Student: What kind of surface does this nanobody cover? The target is a DUF424 family protein from the TACK group, and I have both starting sequences.
Target sequence: MTEEKKYIVRVISAPHYKIVNVCDEEVFGLTLEEGGLVIRISKEFYEGERVGEDELLKILKESSIINLTGERCVSLAINRGFAHKDAVKKVKSVPFLMIFKFTRW
Starting nanobody sequence: QVQLVESGGGVVQPGRSLRLSCAASGSIRGILSLGWYRQAPGKQRELVASIDLIGGTTNYADSVKGRFTISRDNSKNTMYLQMNSLKPEDTAVYYCYAFKLTFKDIGIIEAKYYWGQGTQVTVSS

Modelled complex:
Amino acid sequence: MTEEKKYIVRVISAPHYKIVNVCDEEVFGLTLEEGGLVIRISKEFYEGERVGEDELLKILKESSIINLTGERCVSLAINRGFAHKDAVKKVKSVPFLMIFKFTRW
Amino acid sequence: QVQLVESGGGVVQPGRSLRLSCAASGSIRGILSLGWYRQAPGKQRELVASIDLIGGTTNYADSVKGRFTISRDNSKNTMYLQMNSLKPEDTAVYYCYAFKLTFKDIGIIEAKYYWGQGTQVTVSS
């Protein structure tokens, strides 16, 4: 095991809500293209603080809405019970996961 | 693209009341919260009152609790701020806001504020 692998986390706070956009460090800035679909893991959306796993987990627990991009952060969220694997979508083998922590009526 | 239009501001004496309105139009699906901020000259914009549309709760700044009431009329897409027992310290431009989600692409959600243009409230003798 080398250095601790990092995640890029952008937090958006509003009254009643905290939204977080997360990607694995290694996928930041990539453009993914598949079947006419083009997705950019863009600086404008994802640029934020670089954090380790422990801090990421704390942020995920405190957040209302979570965007996750990349194998490591998506696997972490599933293994720690934030979401089910059936919610994952992939583009060029890169997983994407959206998590909503809303109470239903 | 949500458009918000405030109205109801004005000049009043201390102790009097005003009712602000905020009419919403455009794409209103995906709004998570609505509310009011205010900004006095030389100060930062501060939260006054908010409604969580999903959880159904409301928040008020300590300085306005018991005096101000936020409410909605869903049939008119209009939010209100009833401001009672107004004080000179309440003088500010009042902005309504909407905090809204939009799905962009597969697996991506954008969340951002939409703001009205503001309405002036002045409390002076």
């Amino acid at each position: 095991m080398t250095e601790e692998k990092k995640y890029i986390v952008r937090v958006i706070s509003a009254p009643h809500y905290k939204i977080v956009n997360v990607c694995d460090e290694e996928v930041f800035g990539l453009t993914l293209e598949e079947g006419g679909l083009v997705i950019r893991i863009s600086k404008e959306f994802y640029e934020g603080e670089r954090v380790g796993e422990d801090e990421l987990l704390k942020i995920l627990k405190e957040s209302s809405i979570i965007n996750l991009t990349g194998e490591r952060c998506v696997s972490l969220a599933i293994n720690r019970g934030f979401a089910h694997k059936d919610a994952v979508k992939k583009v060029k083998s890169v997983p994407f996961l959206m998590i909503f922590k809303f109470t239903r009526w | 693209q949500v458009q918000l239009v405030e109205s109801g501001g004005g000049v009043v004496q201390p102790g009097r009341s005003l009712r602000l309105s905020c009419a919403a139009s455009g794409s209103i699906r995906g709004i998570l919260s609505l509310g009011w901020y205010r900004q006095a000259p030389g100060k930062q914009r501060e939260l006054v009152a908010s409604i969580d549309l999903i959880g159904g709760t409301t928040n008020y700044a300590d300085s306005v609790k018991g005096r101000f009431t936020i409410s909605r009329d869903n049939s008119k897409n209009t939010m209100y701020l009833q401001m009672n027992s107004l004080k000179p310290e309440d003088t500010a431009v009042y902005y309504c806001y909407a905090f809204k989600l939009t799905f962009k692409d597969i697996g991506i959600i954008e969340a951002k504020y939409y703001w009205g243009q503001g309405t002036q409230v002045t409390v002076s003798s």

Tutor: Mostly a greasy one, with a few polar spots. Target strand residues I12, A14, I19, I39, M98 and F100 offer hydrophobic side chains, and F45 adds an aromatic ring from a helix. The nanobody's long CDR3 covers most of that. Its CDR1 and CDR2 sit over a neighbouring patch made of the target's P15, H16, Y17 and F102. Charge is sparse: R10 and E44 are the main charged residues near the centre. Both chains are numbered sequentially, so the CDR positions won't match the usual antibody schemes. Keep in mind that every structure and every verdict here is computed; nothing has been measured at the bench.

Student: Then take the first design, L53→M in CDR2. How does it compare with the starting nanobody?

Tutor: It is superior by the score, so M53 joins the template. The contacts don't really explain why. Neither L53 nor M53 has a steady contact with the target, and both are hydrophobic. The changes lie elsewhere: the binder's S33 now hydrogen-bonds to the backbone of P15, E110 packs against F45, and I106 trades K89 for L37. Those shifts accompany the gain, but they can't be shown to cause it.

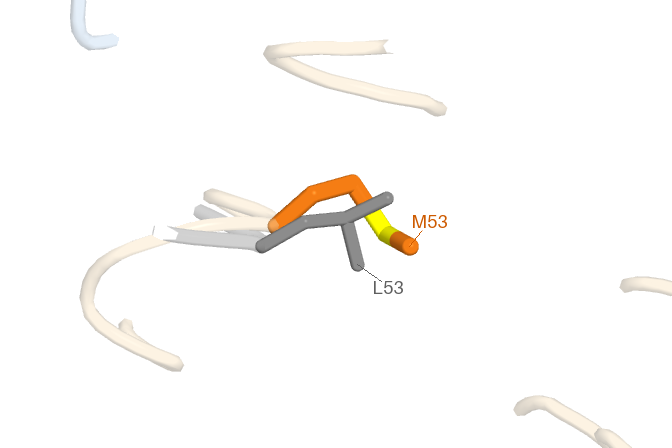
Close-up of L53→M, with the old side chain in gray and the new one in orange; no target residue is close enough to be drawn. Dashes in these pictures mark polar contacts in a single prediction; only those that persist from model to model count as bonds in the text.

Student: The next design has two CDR3 substitutions, L101→T + I106→M. What happens?

Tutor: This one is less likely to bind, by the model, and the template stays as it was. L101 packs against the target's I65 and W105, while T101 only grazes I19 and I65. M106 still reaches I39, swaps L37 for F96, and its backbone gains a hydrogen bond to N67. The whole pose shifts, and S33 loses its bond to P15. A likely reason is that threonine, smaller and more polar, gives up greasy contact, but the pair was tried together, so the blame can't be assigned.

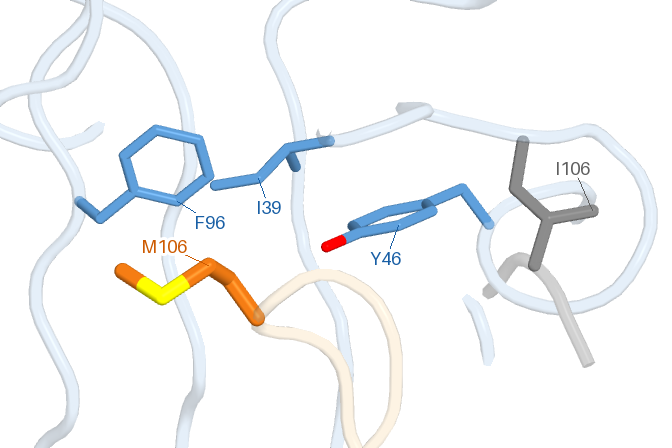
Close-up of I106→M, the old binder laid onto the new pose, with the target's I39, Y46 and F96.

Student: What about F99→L + D105→S, also in CDR3?

Tutor: There is no real change in predicted binding, so neither substitution is kept. On paper L99 looks weaker: F99 fills a pocket of I12, A14 and I19, and L99 brushes only A14. S105 likewise just touches I39, where D105 packs. Yet L101 picks up F100 and F103 picks up M98. Perhaps leucine is still greasy enough for the spot, though D105→S could be masking a cost.

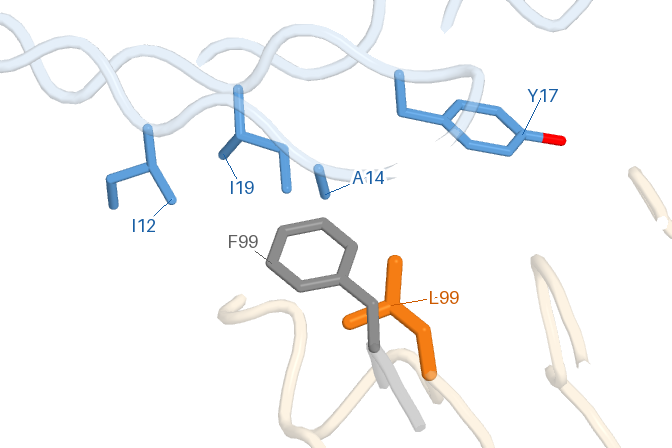
Close-up of F99→L, with the target's I12, A14, Y17 and I19.

Student: Next is K104→Y + Y113→F, towards the middle and the end of CDR3.

Tutor: A predicted gain, and both substitutions enter the template. F113 keeps the contacts of Y113, on A14 and P15, without the hydroxyl. K104 packs on F45, whereas Y104 has no steady contact in this model. Around them, Y37 gains P15, F103 gains F100, and I106 exchanges L37 for V91. One plausible reading is that a largely greasy surface has little use for the lysine's charge, but the design doesn't separate the two substitutions.

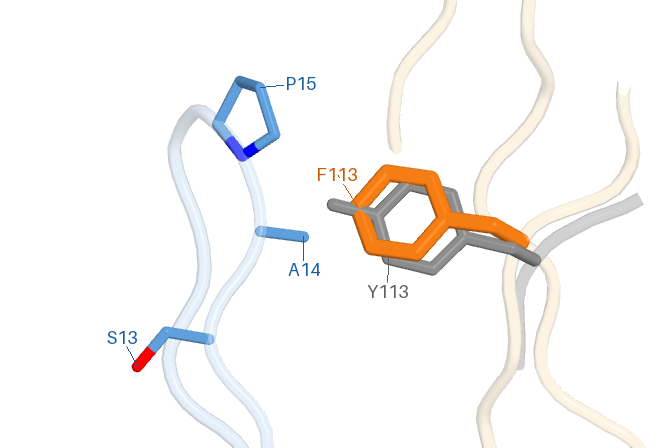
Close-up of Y113→F, with the target's S13, A14 and P15.

Student: Now a single substitution in CDR2, S50→D.

Tutor: It is far inferior by the score, and the template keeps S50. That serine packs against P15 and hydrogen-bonds to H16. With D50, the model can't settle on a trustworthy pose, so there are no new contacts to interpret. Probably the spot suits a small, neutral side chain and has no good place for a bulkier, charged one.

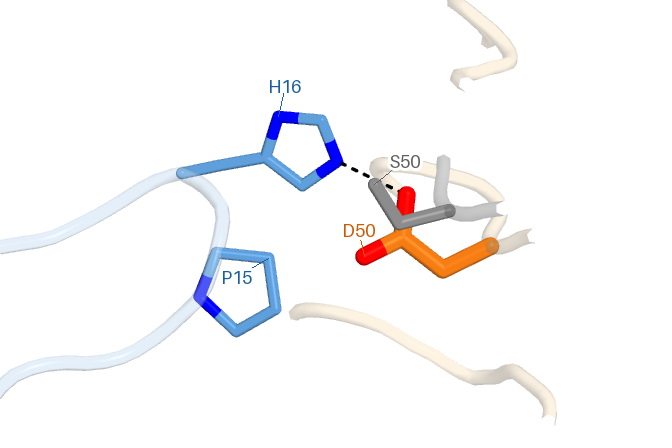
Close-up of S50→D, with the target's P15 and H16.

Student: And E110→D in CDR3? The charge is the same, and the side chain is one carbon shorter.

Tutor: That makes a better predicted binder, so D110 is carried forward. E110 only brushes F45 in the template, while D110 packs against it. Nearby, Y104 reaches M98, I109 reaches I19, and the backbone of G107 bonds to N67. Against that, F103 loses F100 and I106 loses V91. The shorter acid may simply fit better beside F45.

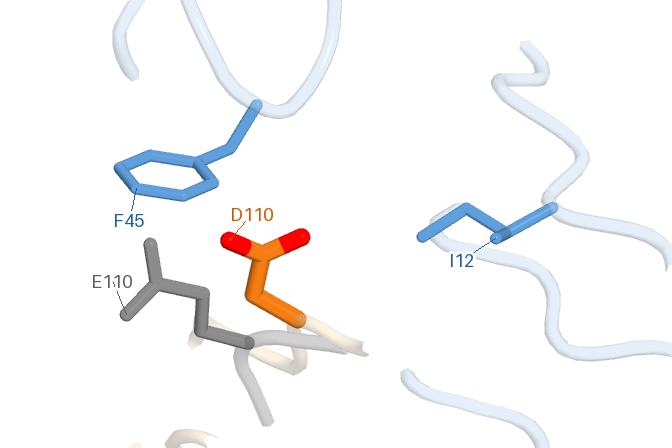
Close-up of E110→D, with the target's I12 and F45.

Student: Position 99 comes up again, this time alone: F99→T.

Tutor: Much less likely to bind, by the model, so F99 stays. In the current template F99 packs on I12, A14, Y17 and I19; T99 keeps only A14. Y104 also moves from M98 to F45. Since this is a single substitution, the large predicted loss belongs to it. Threonine is probably too small and too polar to fill a greasy pocket that phenylalanine fills, and that leucine, in the earlier pair, at least didn't visibly spoil.

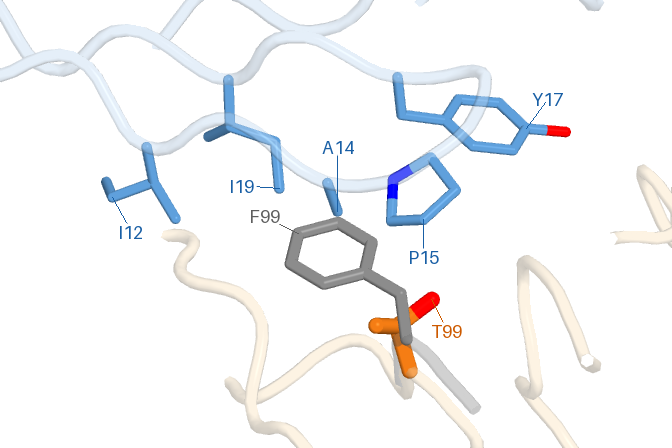
Close-up of F99→T, with the target's I12, A14, P15, Y17 and I19.

Student: What does N59→R do, over in CDR2?

Tutor: Nothing the score can distinguish, and N59 remains. Both side chains pack against H16, and no other contact changes. Arginine is longer and positively charged, but it seems to find no acidic partner here to repay that charge.

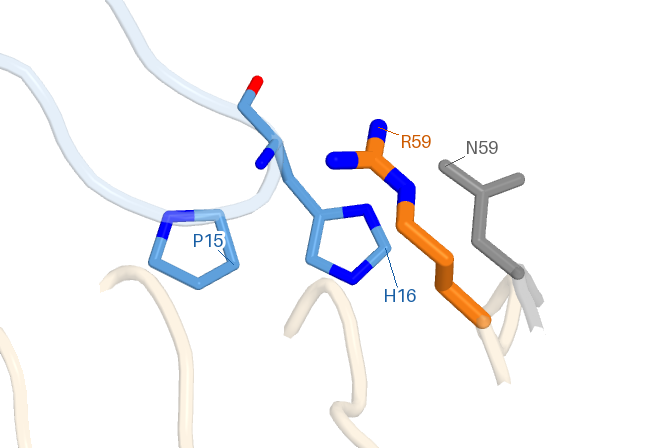
Close-up of N59→R, with the target's P15 and H16.

Student: The next design puts two glycines into CDR3: D105→G + I108→G.

Tutor: It is superior by the score, and both glycines join the template. Little is given up directly. D105 was only grazing M98, and G105 has no steady contact; I108 packed on F45, and G108 still brushes it. Meanwhile L101 packs on I65, and F103 reaches both M98 and F100. The costs are Y104's contact with M98 and I109's with I19 and I65. Removing an acid that had little to do beside greasy residues may help, but the pair can't tell us which glycine matters.

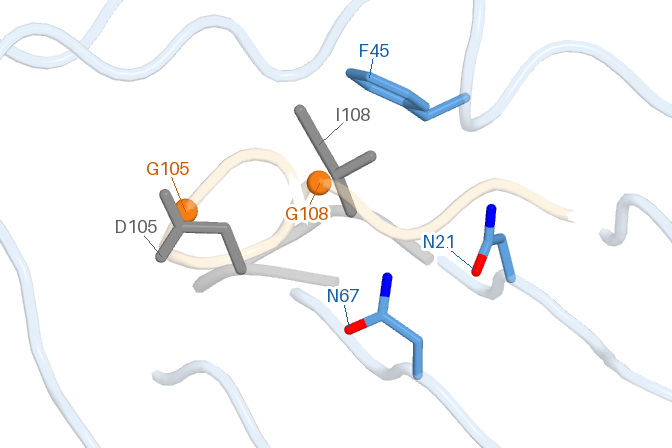
Close-up of D105→G + I108→G, with the target's N21, F45 and N67.

Student: Then A111→L + F113→N, at the end of CDR3.

Tutor: A large predicted loss; the template is unchanged. A111 packs on I12, and F113 on A14 and P15. With both replaced, no reliable pose emerges. Leucine may be too bulky where alanine fits, and asparagine too polar where phenylalanine lies on greasy residues, but either one alone could be responsible.

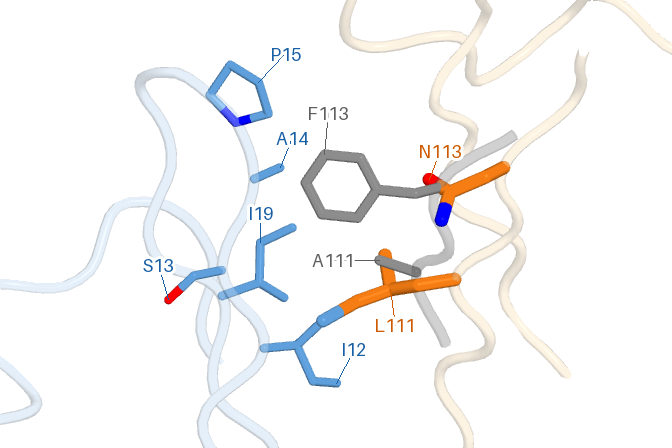
Close-up of A111→L + F113→N, with the target's I12, S13, A14, P15 and I19.

Student: L32→Q in CDR1 is next.

Tutor: It is a far poorer predicted binder, so L32 stays. This is instructive, because Q32 appears to gain: it still packs on Y17 and adds hydrogen bonds to it from both backbone and side chain. But N59 lets go of H16, and D110 loses its salt bridge with R10, even as it moves away from the like charge of E44. The likely lesson is that extra hydrogen bonds don't repay putting a polar side chain where a greasy one sits.

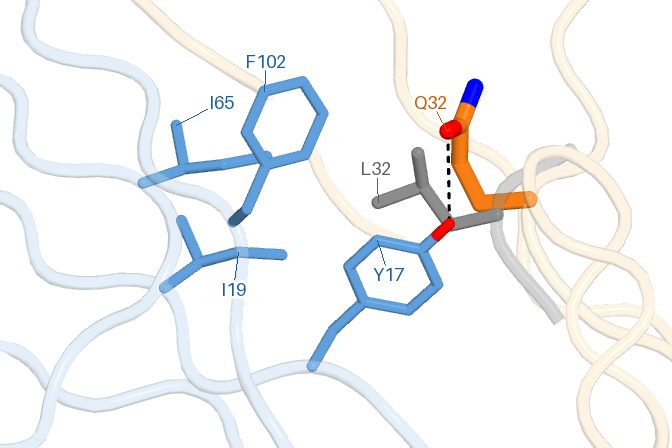
Close-up of L32→Q, with the target's Y17, I19, I65 and F102.

Student: How about F103→I in CDR3?

Tutor: More likely to bind, by the model, and I103 is carried forward. Both side chains pack on M98 and F100, and the only listed change elsewhere is that S33 no longer packs on Y17. So the contacts show that isoleucine is an adequate greasy replacement, not why it scores higher. Its smaller size may suit the site, but that is a guess.

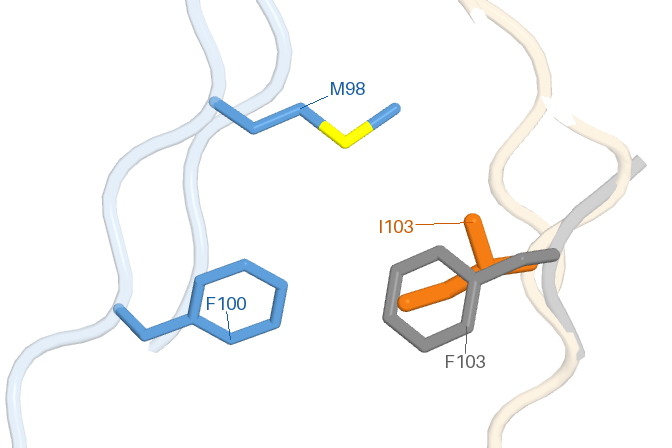
Close-up of F103→I, with the target's M98 and F100.

Student: And the CDR2 pair T57→P + T58→I?

Tutor: The score barely moves, so both threonines stay. T57 and P57 each just graze H16. T58 grazes it too, and I58 loses even that. With so little contact at stake, a flat result is unsurprising.

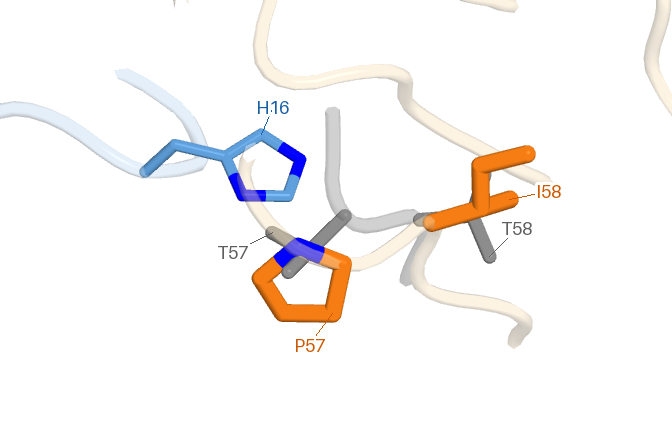
Close-up of T57→P + T58→I, with the target's H16.

Student: Position 59 returns with N59→T. Does a smaller side chain matter?

Tutor: Apparently not: this design is on a par with the template, which keeps N59. Asparagine and threonine both touch H16 only lightly. Taken with the arginine result, the position looks indifferent to size and charge.

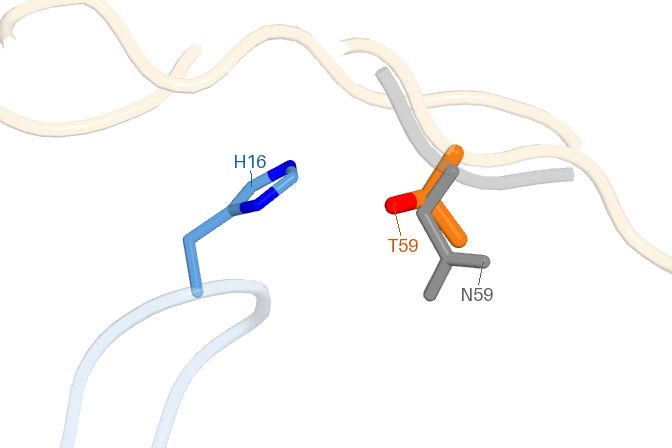
Close-up of N59→T, with the target's H16.

Student: Now S33→K + Y97→N, one in CDR1 and one in CDR3.

Tutor: Far less likely to bind, by the model; neither is kept. K33 holds on to the hydrogen bond to P15's backbone and packs on P15 and Y17. N97, however, loses the packing of Y97 on P15. The neighbours suffer as well: S50 loses both P15 and H16, and D52 loses its backbone bond to H16. Perhaps a long, charged lysine crowds this patch, or the lost aromatic ring matters more; the pair leaves that open.

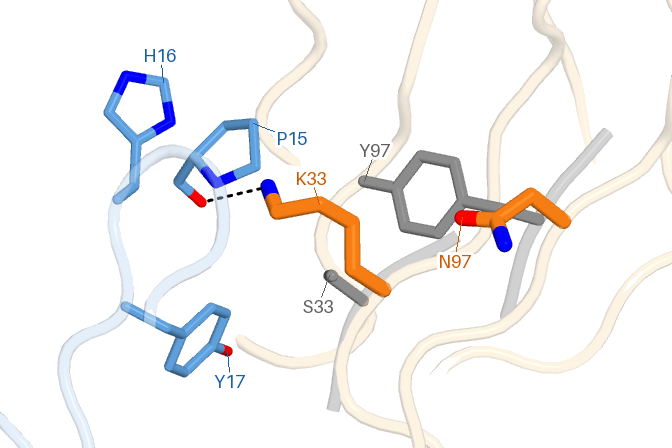
Close-up of S33→K + Y97→N, with the target's P15, H16 and Y17.

Student: What about I54→N in CDR2 + I106→Y in CDR3?

Tutor: It is inferior by the score, and the template stands. Y106 actually touches more, adding L37 and K89 to I39, V91 and F96. N54 gains a hydrogen bond to Y17 but loses its packing there, along with a backbone bond to R104. Further away, I103 loses F100 and G107 loses N67. Swapping a greasy side chain for a polar one at 54 may be the cost, yet the larger Y106 could also be disturbing its neighbours.

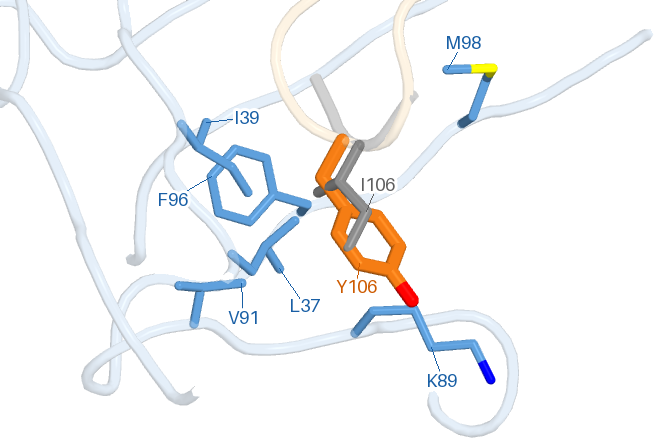
Close-up of I106→Y, with the target's L37, I39, K89, V91, F96 and M98.

Student: And F99→H + I106→A, both in CDR3?

Tutor: A severe predicted loss, so F99 and I106 both remain. F99 packs on I12, A14 and I19, and I106 on I39, V91 and F96. With the pair replaced, the model offers no dependable pose. Histidine is more polar than phenylalanine, and alanine is much smaller than isoleucine, so both greasy anchors are probably weakened at once, in shares we can't measure.

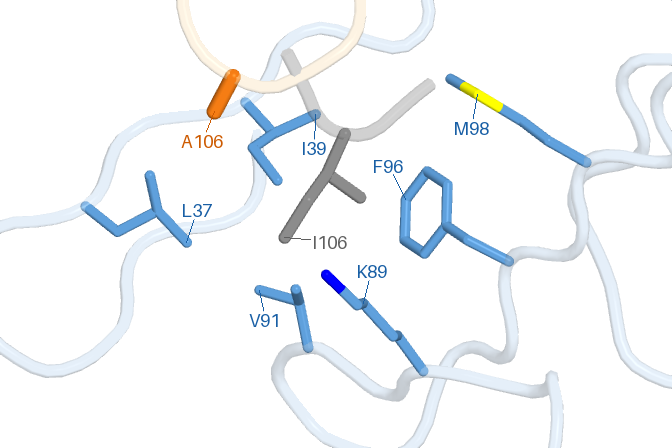
Close-up of I106→A, the variant laid onto the earlier design's pose, with the target's L37, I39, K89, V91, F96 and M98.

Student: So which design comes out on top, and what does it carry?

Tutor: The template as it now stands, with L53→M, K104→Y, Y113→F, E110→D, D105→G, I108→G and F103→I. It is a far better predicted binder than the starting nanobody, and its modelled interface is confident. Whether it binds in reality is unknown.
Final nanobody sequence: QVQLVESGGGVVQPGRSLRLSCAASGSIRGILSLGWYRQAPGKQRELVASIDMIGGTTNYADSVKGRFTISRDNSKNTMYLQMNSLKPEDTAVYYCYAFKLTIYGIGGIDAKFYWGQGTQVTVSS

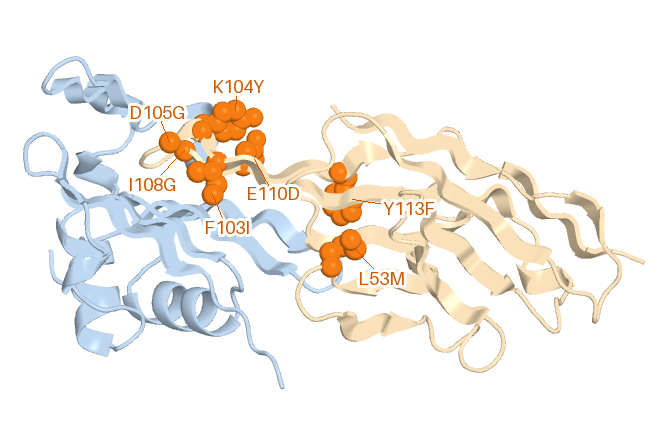
The whole final complex, with the target in pale blue, the binder in pale orange, and the side chains that differ from the start as orange spheres.

Student: What, then, does this target want from a binder?

Tutor: The predictions favor greasy side chains in the middle of the interface. Position 99 needs one that fills the pocket of I12, A14 and I19: phenylalanine serves, threonine alone is very costly, and leucine looks tolerable, though it was only tried with a partner. Position 32 favors leucine over glutamine. At 103, isoleucine is preferred to phenylalanine against M98 and F100. Leucine at 101 and isoleucine at 54 and 106 look worth keeping, but their replacements were only tried in pairs.

At the edges, the needs are more particular. Position 50 wants a small, neutral serine beside P15 and H16, not an acid. Position 110 favors aspartate over glutamate, near F45 and R10. Phenylalanine at 113 and tyrosine at 97 suit the patch around P15, and alanine fits at 111, again with the doubt that paired substitutions leave. Glycines at 105 and 108 are favored as a pair. Positions 57, 58 and 59 have little influence in the variants tried.

What to avoid, then, is putting polar or charged side chains on the greasy patches, and trusting a new hydrogen bond or a longer contact list to make up for a lost anchor.